Engineer: The target is a bacterial Fido domain-containing protein, possibly just one domain of it.

Target sequence: MLISGAGHIPPPAERVLEKMEAFFRWYGAARGALHPVEFAARVHADFVNIHPFKDGNGRTARLIMNFELMRAGFPTVIVPVDARPDYYRNLDIAATQGDYLPFVMQIAELAQKSFAPYWALLGE

Starting minibinder: SLPNLDGLPWTEQVPKVFANHEKRLLKAKPGMSKDLFKLEMDHMDEIREDFKVLAKIFDAADDALNNQ

Modelled complex:
């Protein structure tokens, strides 16, 4: 996936393998240690920033994020068309500034807004 | 709450996570609009199908890292 606008550049191909190994090591250590929404959002942001595939990186990142949300008992997230400019901007902030908070907050809001009336019925 | 799935291969984790999520959606169905329920079920099914392939890739990656 190409992140447009801000100046984010994924790593050169030579470094992708090194970054993916670090990603999976972090993944295993952080799973269960971070709040699930924060964890899922960071998994997404780091995966797409590393850009390990020729294409489909955004779709794959969303798959992994939603899997971790489901695993933790949270609702899944769909990024609607009108939220896509903020979504790309927030991912760029994470990639270029190391500041995940805007993206984490966006994902939390999308999950909460879509399912808030029924969340208590799901048990937690 | 979900059972602890750490230590299982991805191909074993994935079906358990989707089965549990489906149970939660079915339990919530009477309080959801028909459109919302369909949207959530379709989204889960789409993720499930795509993750079948990804789970195998992740298991292969785990095997490679462990084998050096």
């Amino acid at each position: 996936m190409l992140i447009s606008g801000a100046g984010h550049i994924p790593p050169p191909a030579e470094r992708v393998l090194e970054k993916m190994e670090a990603f999976f090591r972090w993944y295993g250590a952080a799973r269960g240690a971070l709040h699930p929404v924060e964890f899922a959002a960071r998994v997404h942001a780091d995966f797409v920033n590393i850009h390990p595939f020729k294409d489909g990186n955004g779709r794959t990142a969303r798959l992994i994020m939603n899997f971790e949300l489901m695993r933790a008992g949270f609702p899944t997230v769909i990024v609607p068309v009108d939220a896509r400019p903020d979504y790309y901007r927030n991912l760029d902030i994470a990639a270029t500034q190391g500041d995940y908070l805007p993206f984490v907050m966006q994902i939390a809001e999308l999950a909460q807004k879509s399912f808030a009336p029924y969340w208590a019925l799901l048990g937690e | 709450s979900l059972p602890n799935l750490d230590g299982l291969p991805w191909t074993e984790q994935v079906p358990k996570v989707f089965a549990n999520h489906e149970k939660r959606l079915l339990k919530a169905k009477p309080g959801m609009s028909k459109d919302l329920f369909k949207l959530e079920m379709d989204h889960m099914d789409e993720i499930r199908e795509d993750f079948k392939v990804l789970a195998k890739i992740f298991d292969a990656a785990d095997d490679a890292l462990n084998n050096q």

What is the site like?

Analyst: The binder's two helices lie across a hydrophobic patch formed by target L63, F67 and M70, flanked by R59 and R71, and extend toward target Y118. All structures and binding outcomes here are computed, not measured.

Engineer: The start is our first reference. In binder helix 1, Q13 hydrogen-bonds to target R31, F18 contacts F67 and M70, and R24 bonds to the G73 backbone. What would you anticipate from Q13E, F18S and R24I together?

Analyst: A large predicted decline. E13 meets target F67, S18 hardly reaches M70, and I24 contacts G73 and Y118. Lost aromatic packing and hydrogen bonds may both contribute.

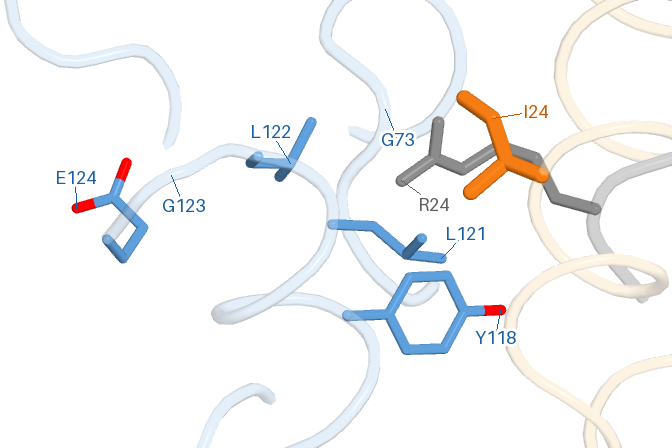
R24I near target G73 and Y118, with the old side chain gray, the new one orange and target residues blue. Each close-up shows one of several predicted models, with close polar atoms joined by dashes; a bond that most other predictions lack is treated as absent in the text.

Engineer: Binder loop residue G31 has no steady target contact. How should G31Y rank?

Analyst: Above the reference in predicted binding, so it carries forward. Y31 rests against target Y118 and makes a backbone hydrogen bond to it, probably extending the interface into the loop.

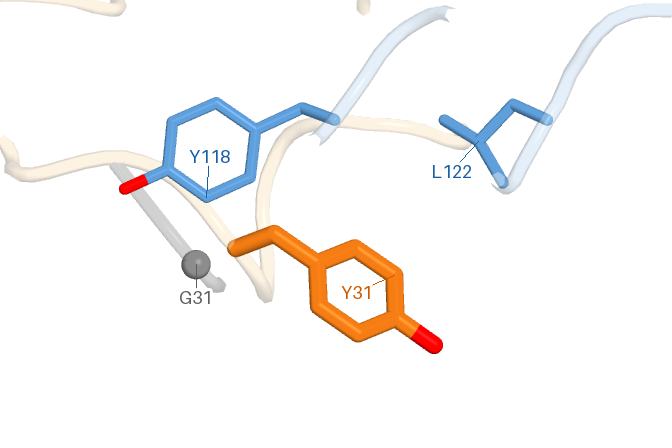
G31Y beside target Y118 and L122.

Engineer: V14, in binder helix 1, contacts target F67. True or false: V14A would boost affinity.

Analyst: True, predicted affinity rises, and the change is kept. A14 still touches F67, while binder L39 gains target I78. A smaller side chain may let the helices settle differently.

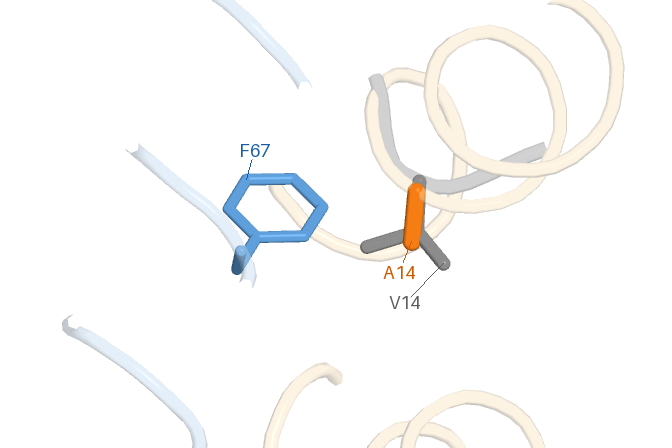
V14A beside target F67.

Engineer: Binder Q13 now only grazes target R31, F67 and R71. What would you expect from Q13W?

Analyst: A predicted decline. W13 lies against target R31 and R71, but binder L2 loses R71 and binder D6 loses its salt bridge to R31. The bulky ring may displace its neighbours.

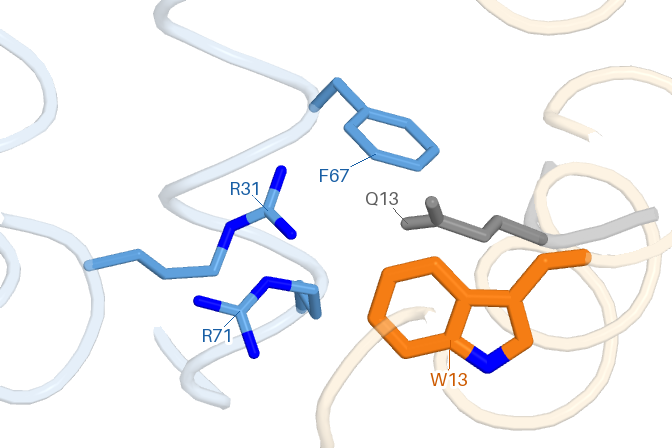
Q13W among target R31, F67 and R71.

Engineer: K27, in binder helix 1, just brushes target L122. Where does K27H rank?

Analyst: Level with the reference in the predictions, and it is not kept. Histidine makes equally marginal contact, so probably neither contributes much.

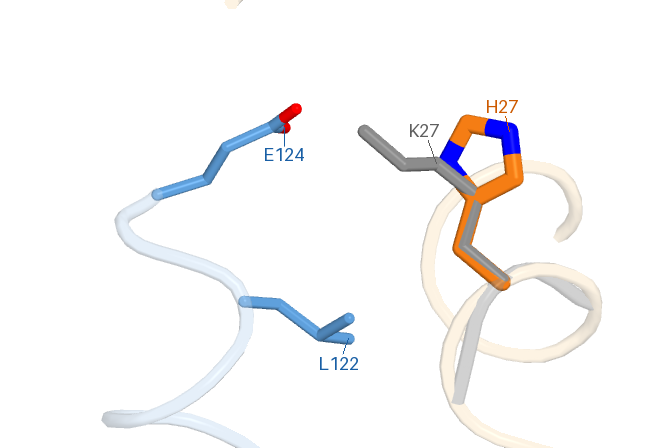
K27H near target L122 and E124.

Engineer: Back to binder Q13 and its glancing contacts. True or false: Q13N would raise affinity.

Analyst: False; predicted affinity falls sharply. N13 has no stable contact, and the binder shifts, with its L5 and L8 meeting target F24 and its W10 leaving Y27. Glutamine's length may help seat this end.

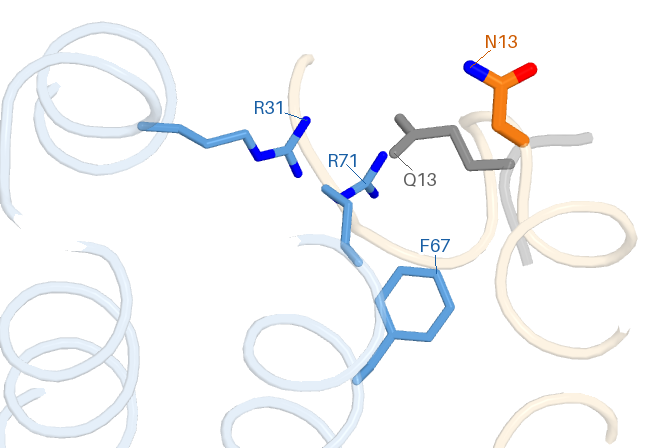
Q13N near target R31, F67 and R71.

Engineer: Binder V17, in helix 1, contacts target F67, M70 and R71. In helix 2, E40 hydrogen-bonds to target T76 and S114 and touches F115, while F51 contacts target L63 and F67. What follows from V17S, E40N and F51Y?

Analyst: A steep decline in modelled binding. S17 retains only target R71, N40 only F115, and Y51 only F67. Hydroxyls probably suit the hydrophobic patch poorly, though no single change can be blamed.

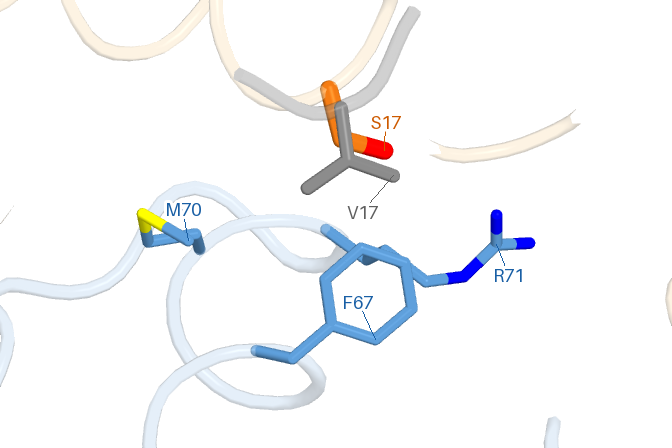
V17S near target F67, M70 and R71.

Engineer: How does F51M rank, replacing that same binder ring on target L63 and F67?

Analyst: Level in predicted binding, so the reference stands. Methionine keeps both contacts, suggesting that a flexible nonpolar chain can replace the ring.

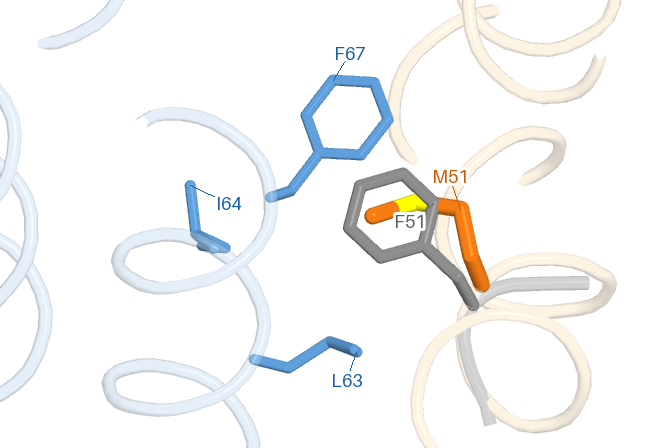
F51M beside target L63 and F67.

Engineer: True or false: E40Y, replacing the binder's link to target T76, S114 and F115, would boost affinity.

Analyst: False; computed affinity stays level. Y40 leans on target S114 without either hydrogen bond, so those bonds appear dispensable or offset by packing.

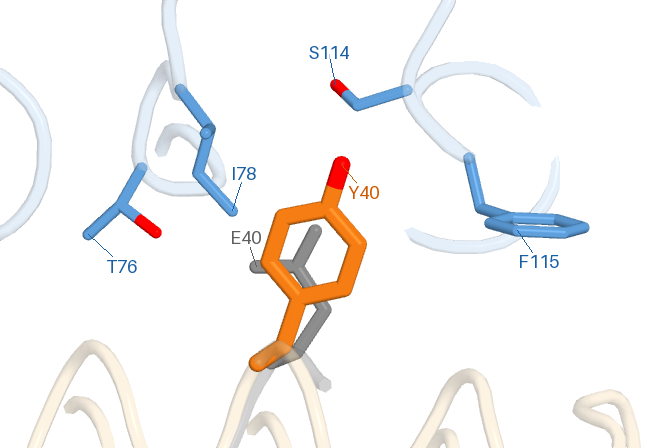
E40Y near target T76, S114 and F115.

Engineer: H43, in binder helix 2, hydrogen-bonds to target T76 and contacts I78. What do you anticipate for H43V?

Analyst: Weaker predicted binding. V43 scarcely reaches either, and binder L39 and E40 lose target I78 and T76 respectively. Valine may be too short to hold this target loop.

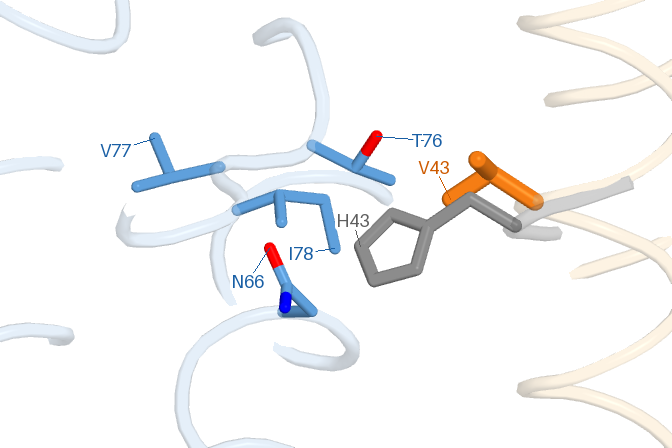
H43V near target T76 and I78.

Engineer: In binder helix 2, M44 grazes target M70, I47 contacts L63, N66 and M70, and F51 contacts L63 and F67. How does a variant with M44H, I47E and F51M rank?

Analyst: Above the reference in the predictions, and all three carry forward. E47 contacts target L63 and hydrogen-bonds to N66, while H44 and M51 keep their predecessors' contacts. Binder E40 and H43 lose their bonds to T76. Since F51M alone is neutral, the carboxylate pairing with N66's amide is a plausible cause, but it is not isolated.

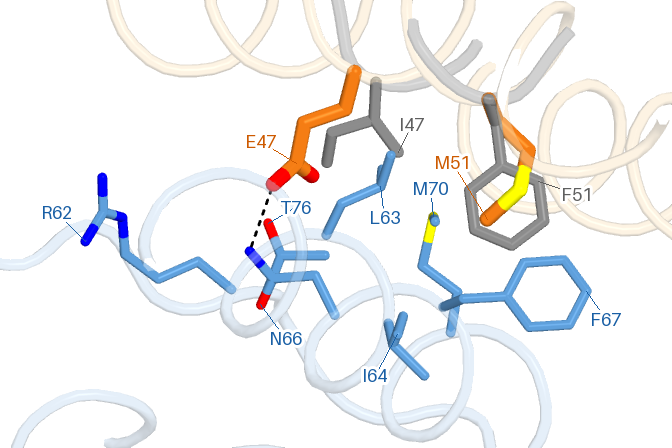
I47E and F51M near target L63, N66 and F67.

Engineer: Binder loop residue M32 now rests on target F115. True or false: M32E would improve affinity.

Analyst: False; predicted affinity drops greatly, and the binder cannot be placed reliably. New contacts are therefore unknown, but burying a charge against phenylalanine is probably costly.

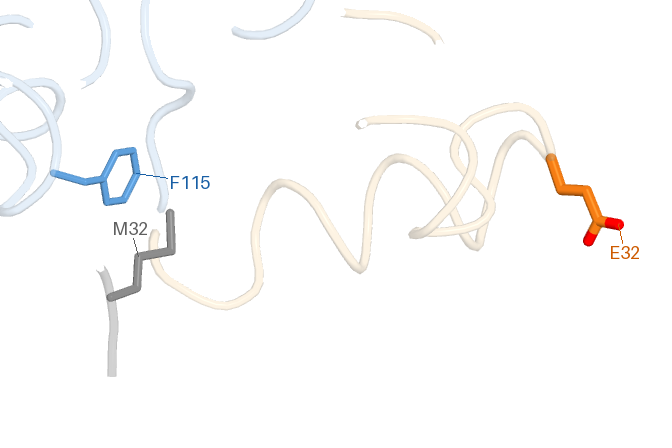
M32E near target F115, with the variant laid onto the reference's pose.

Engineer: Binder L2, in the opening loop, contacts target R71. W10, in helix 1, contacts target Y27 and F67. Binder R24 bonds to the backbone of target G73 and W119 and touches L122 and G123. What about L2W, W10I and R24W?

Analyst: A large predicted decline. W2 moves to target F24 and Y27, I10 keeps only F67, and W24 meets Y118 and L121. The new packing apparently cannot replace the lost contacts and backbone bonds.

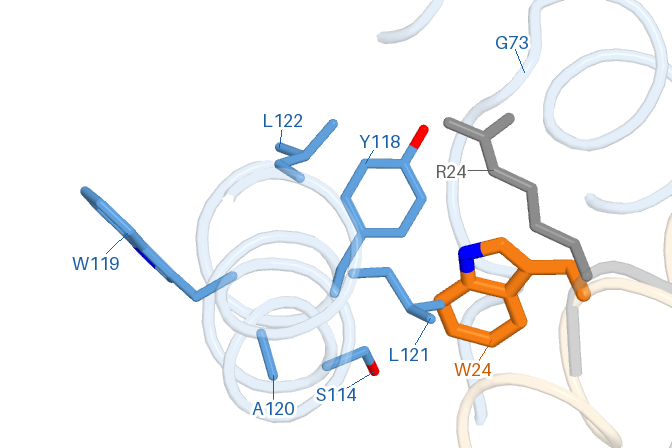
R24W near target G73, Y118, W119 and L121.

Engineer: The binder's terminal S1 grazes target E124, and M51 contacts L63 and F67. L54, in helix 2, contacts target F53, T60, L63 and I64. Where do S1V, M51Y and L54M together rank?

Analyst: Far below the reference in modelled binding. V1 has no lasting contact, Y51 keeps both partners, and M54 loses target F53. Binder Q13 also loses a hydrogen bond to target R71. These modest differences do not fully explain the drop.

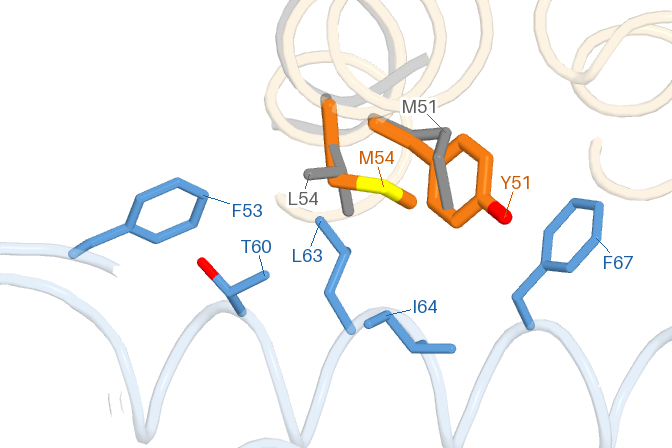
L54M and M51Y near target F53, L63, I64 and F67.

Engineer: N20, in binder helix 1, has no steady partner. In helix 2, L36 contacts target F115 and H43 contacts I78. True or false: N20Q, L36E and H43L would boost affinity.

Analyst: False; expected affinity goes down. Q20 stays unengaged, E36 loses target F115, and L43 keeps I78. Charge near F115 or the loss of histidine's polar ring could be responsible.

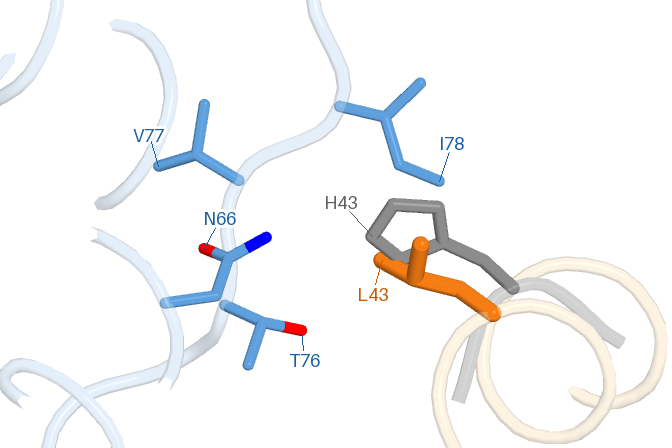
H43L near target T76 and I78.

Engineer: Binder Y31 contacts target Y118 and L122, E40 forms a salt bridge with K113 and touches F115, and E47 engages L63 and N66. What would Y31W, E40I and E47R do?

Analyst: Predicted binding declines sharply. W31 keeps only target Y118, I40 disengages, and R47 keeps only L63. Losing the N66 bond and placing positive charge near target R59 and R62 may hurt, but the three effects are entangled.

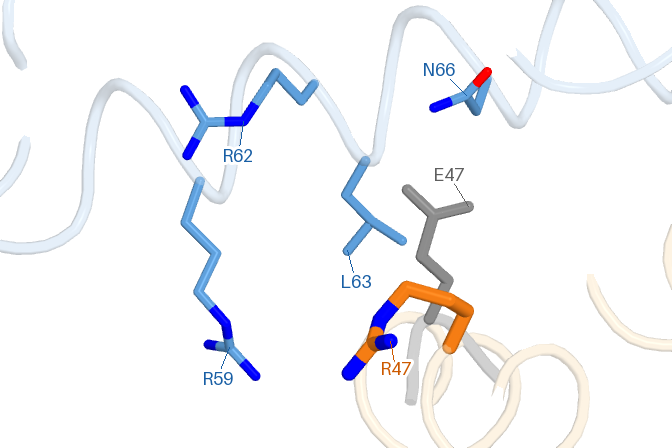
E47R near target R59, R62, L63 and N66.

Engineer: How does W10I alone rank, removing the binder's ring from target Y27 and F67?

Analyst: Below the reference in the predictions, though less severely than with L2W and R24W. I10 only skims target F67, and binder F18 loses F67 too. Tryptophan's breadth probably lets it span both target rings.

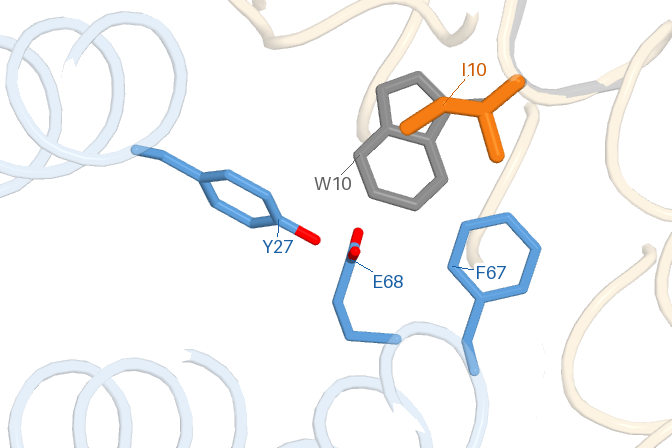
W10I near target Y27 and F67.

Engineer: True or false: E40K, reversing the binder charge paired with target K113, would raise affinity.

Analyst: False; predicted affinity holds level. K40 hydrogen-bonds to target S114 and the T76 backbone, perhaps compensating for the salt bridge.

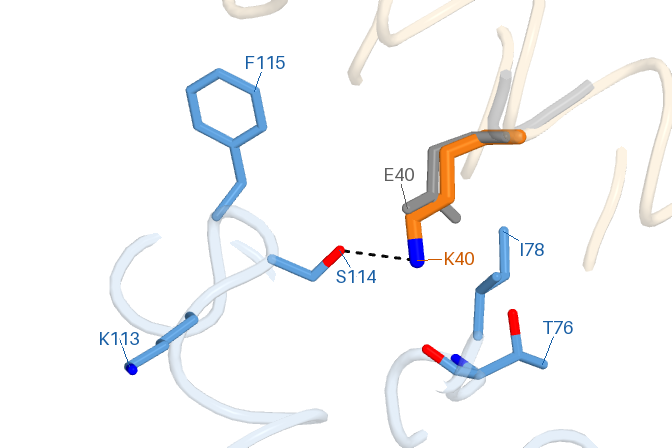
E40K near target T76, K113 and S114.

Engineer: Binder L36 sits against target F115. What do you anticipate from L36S?

Analyst: Essentially no change in predicted binding. S36 loses that contact, which suggests it is expendable, perhaps because binder M32 still covers F115.

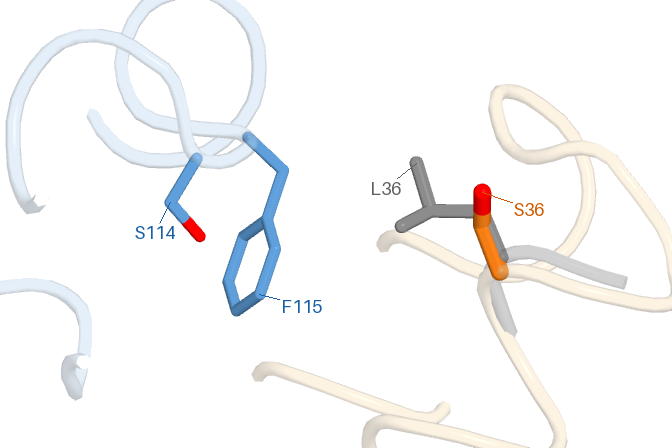
L36S near target S114 and F115.

Engineer: Which variant ranks best overall?

Analyst: The one carrying V14A, G31Y, M44H, I47E and F51M. It is predicted to bind far better than the start, with a confidently modelled interface.

Its sequence: SLPNLDGLPWTEQAPKVFANHEKRLLKAKPYMSKDLFKLEMDHHDEEREDMKVLAKIFDAADDALNNQ

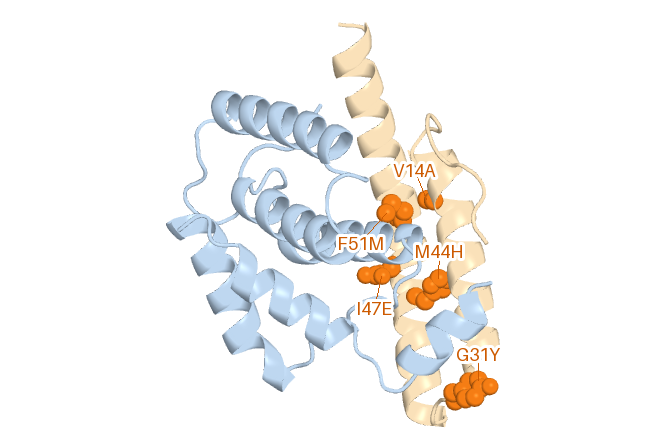
The final complex, with the target pale blue, the binder pale orange and side chains that differ from the start as orange spheres.

Engineer: What does this target want from a binder?

Analyst: The predictions favor nonpolar cover for target L63, I64, F67 and M70, supplied by binder V17, F18, L54 and methionine or phenylalanine at 51, though the evidence for the first three comes from combined changes. Beside them, they favor a broad ring at binder position 10, glutamine at 13 and a small alanine at 14. In the binder's loop, they favor tyrosine at 31 against target Y118 and nonpolar methionine at 32 against F115.

The favored polar contacts are binder R24 to the target backbone and E47 to target N66, neither examined alone, with histidine retained at 43. Binder positions 27, 36 and 40 tolerate the single changes tried. The predictions argue against glutamate at 32, smaller side chains at 10 or 43, and tryptophan or asparagine at 13, and more tentatively against hydroxyls facing the hydrophobic patch or arginine at 47.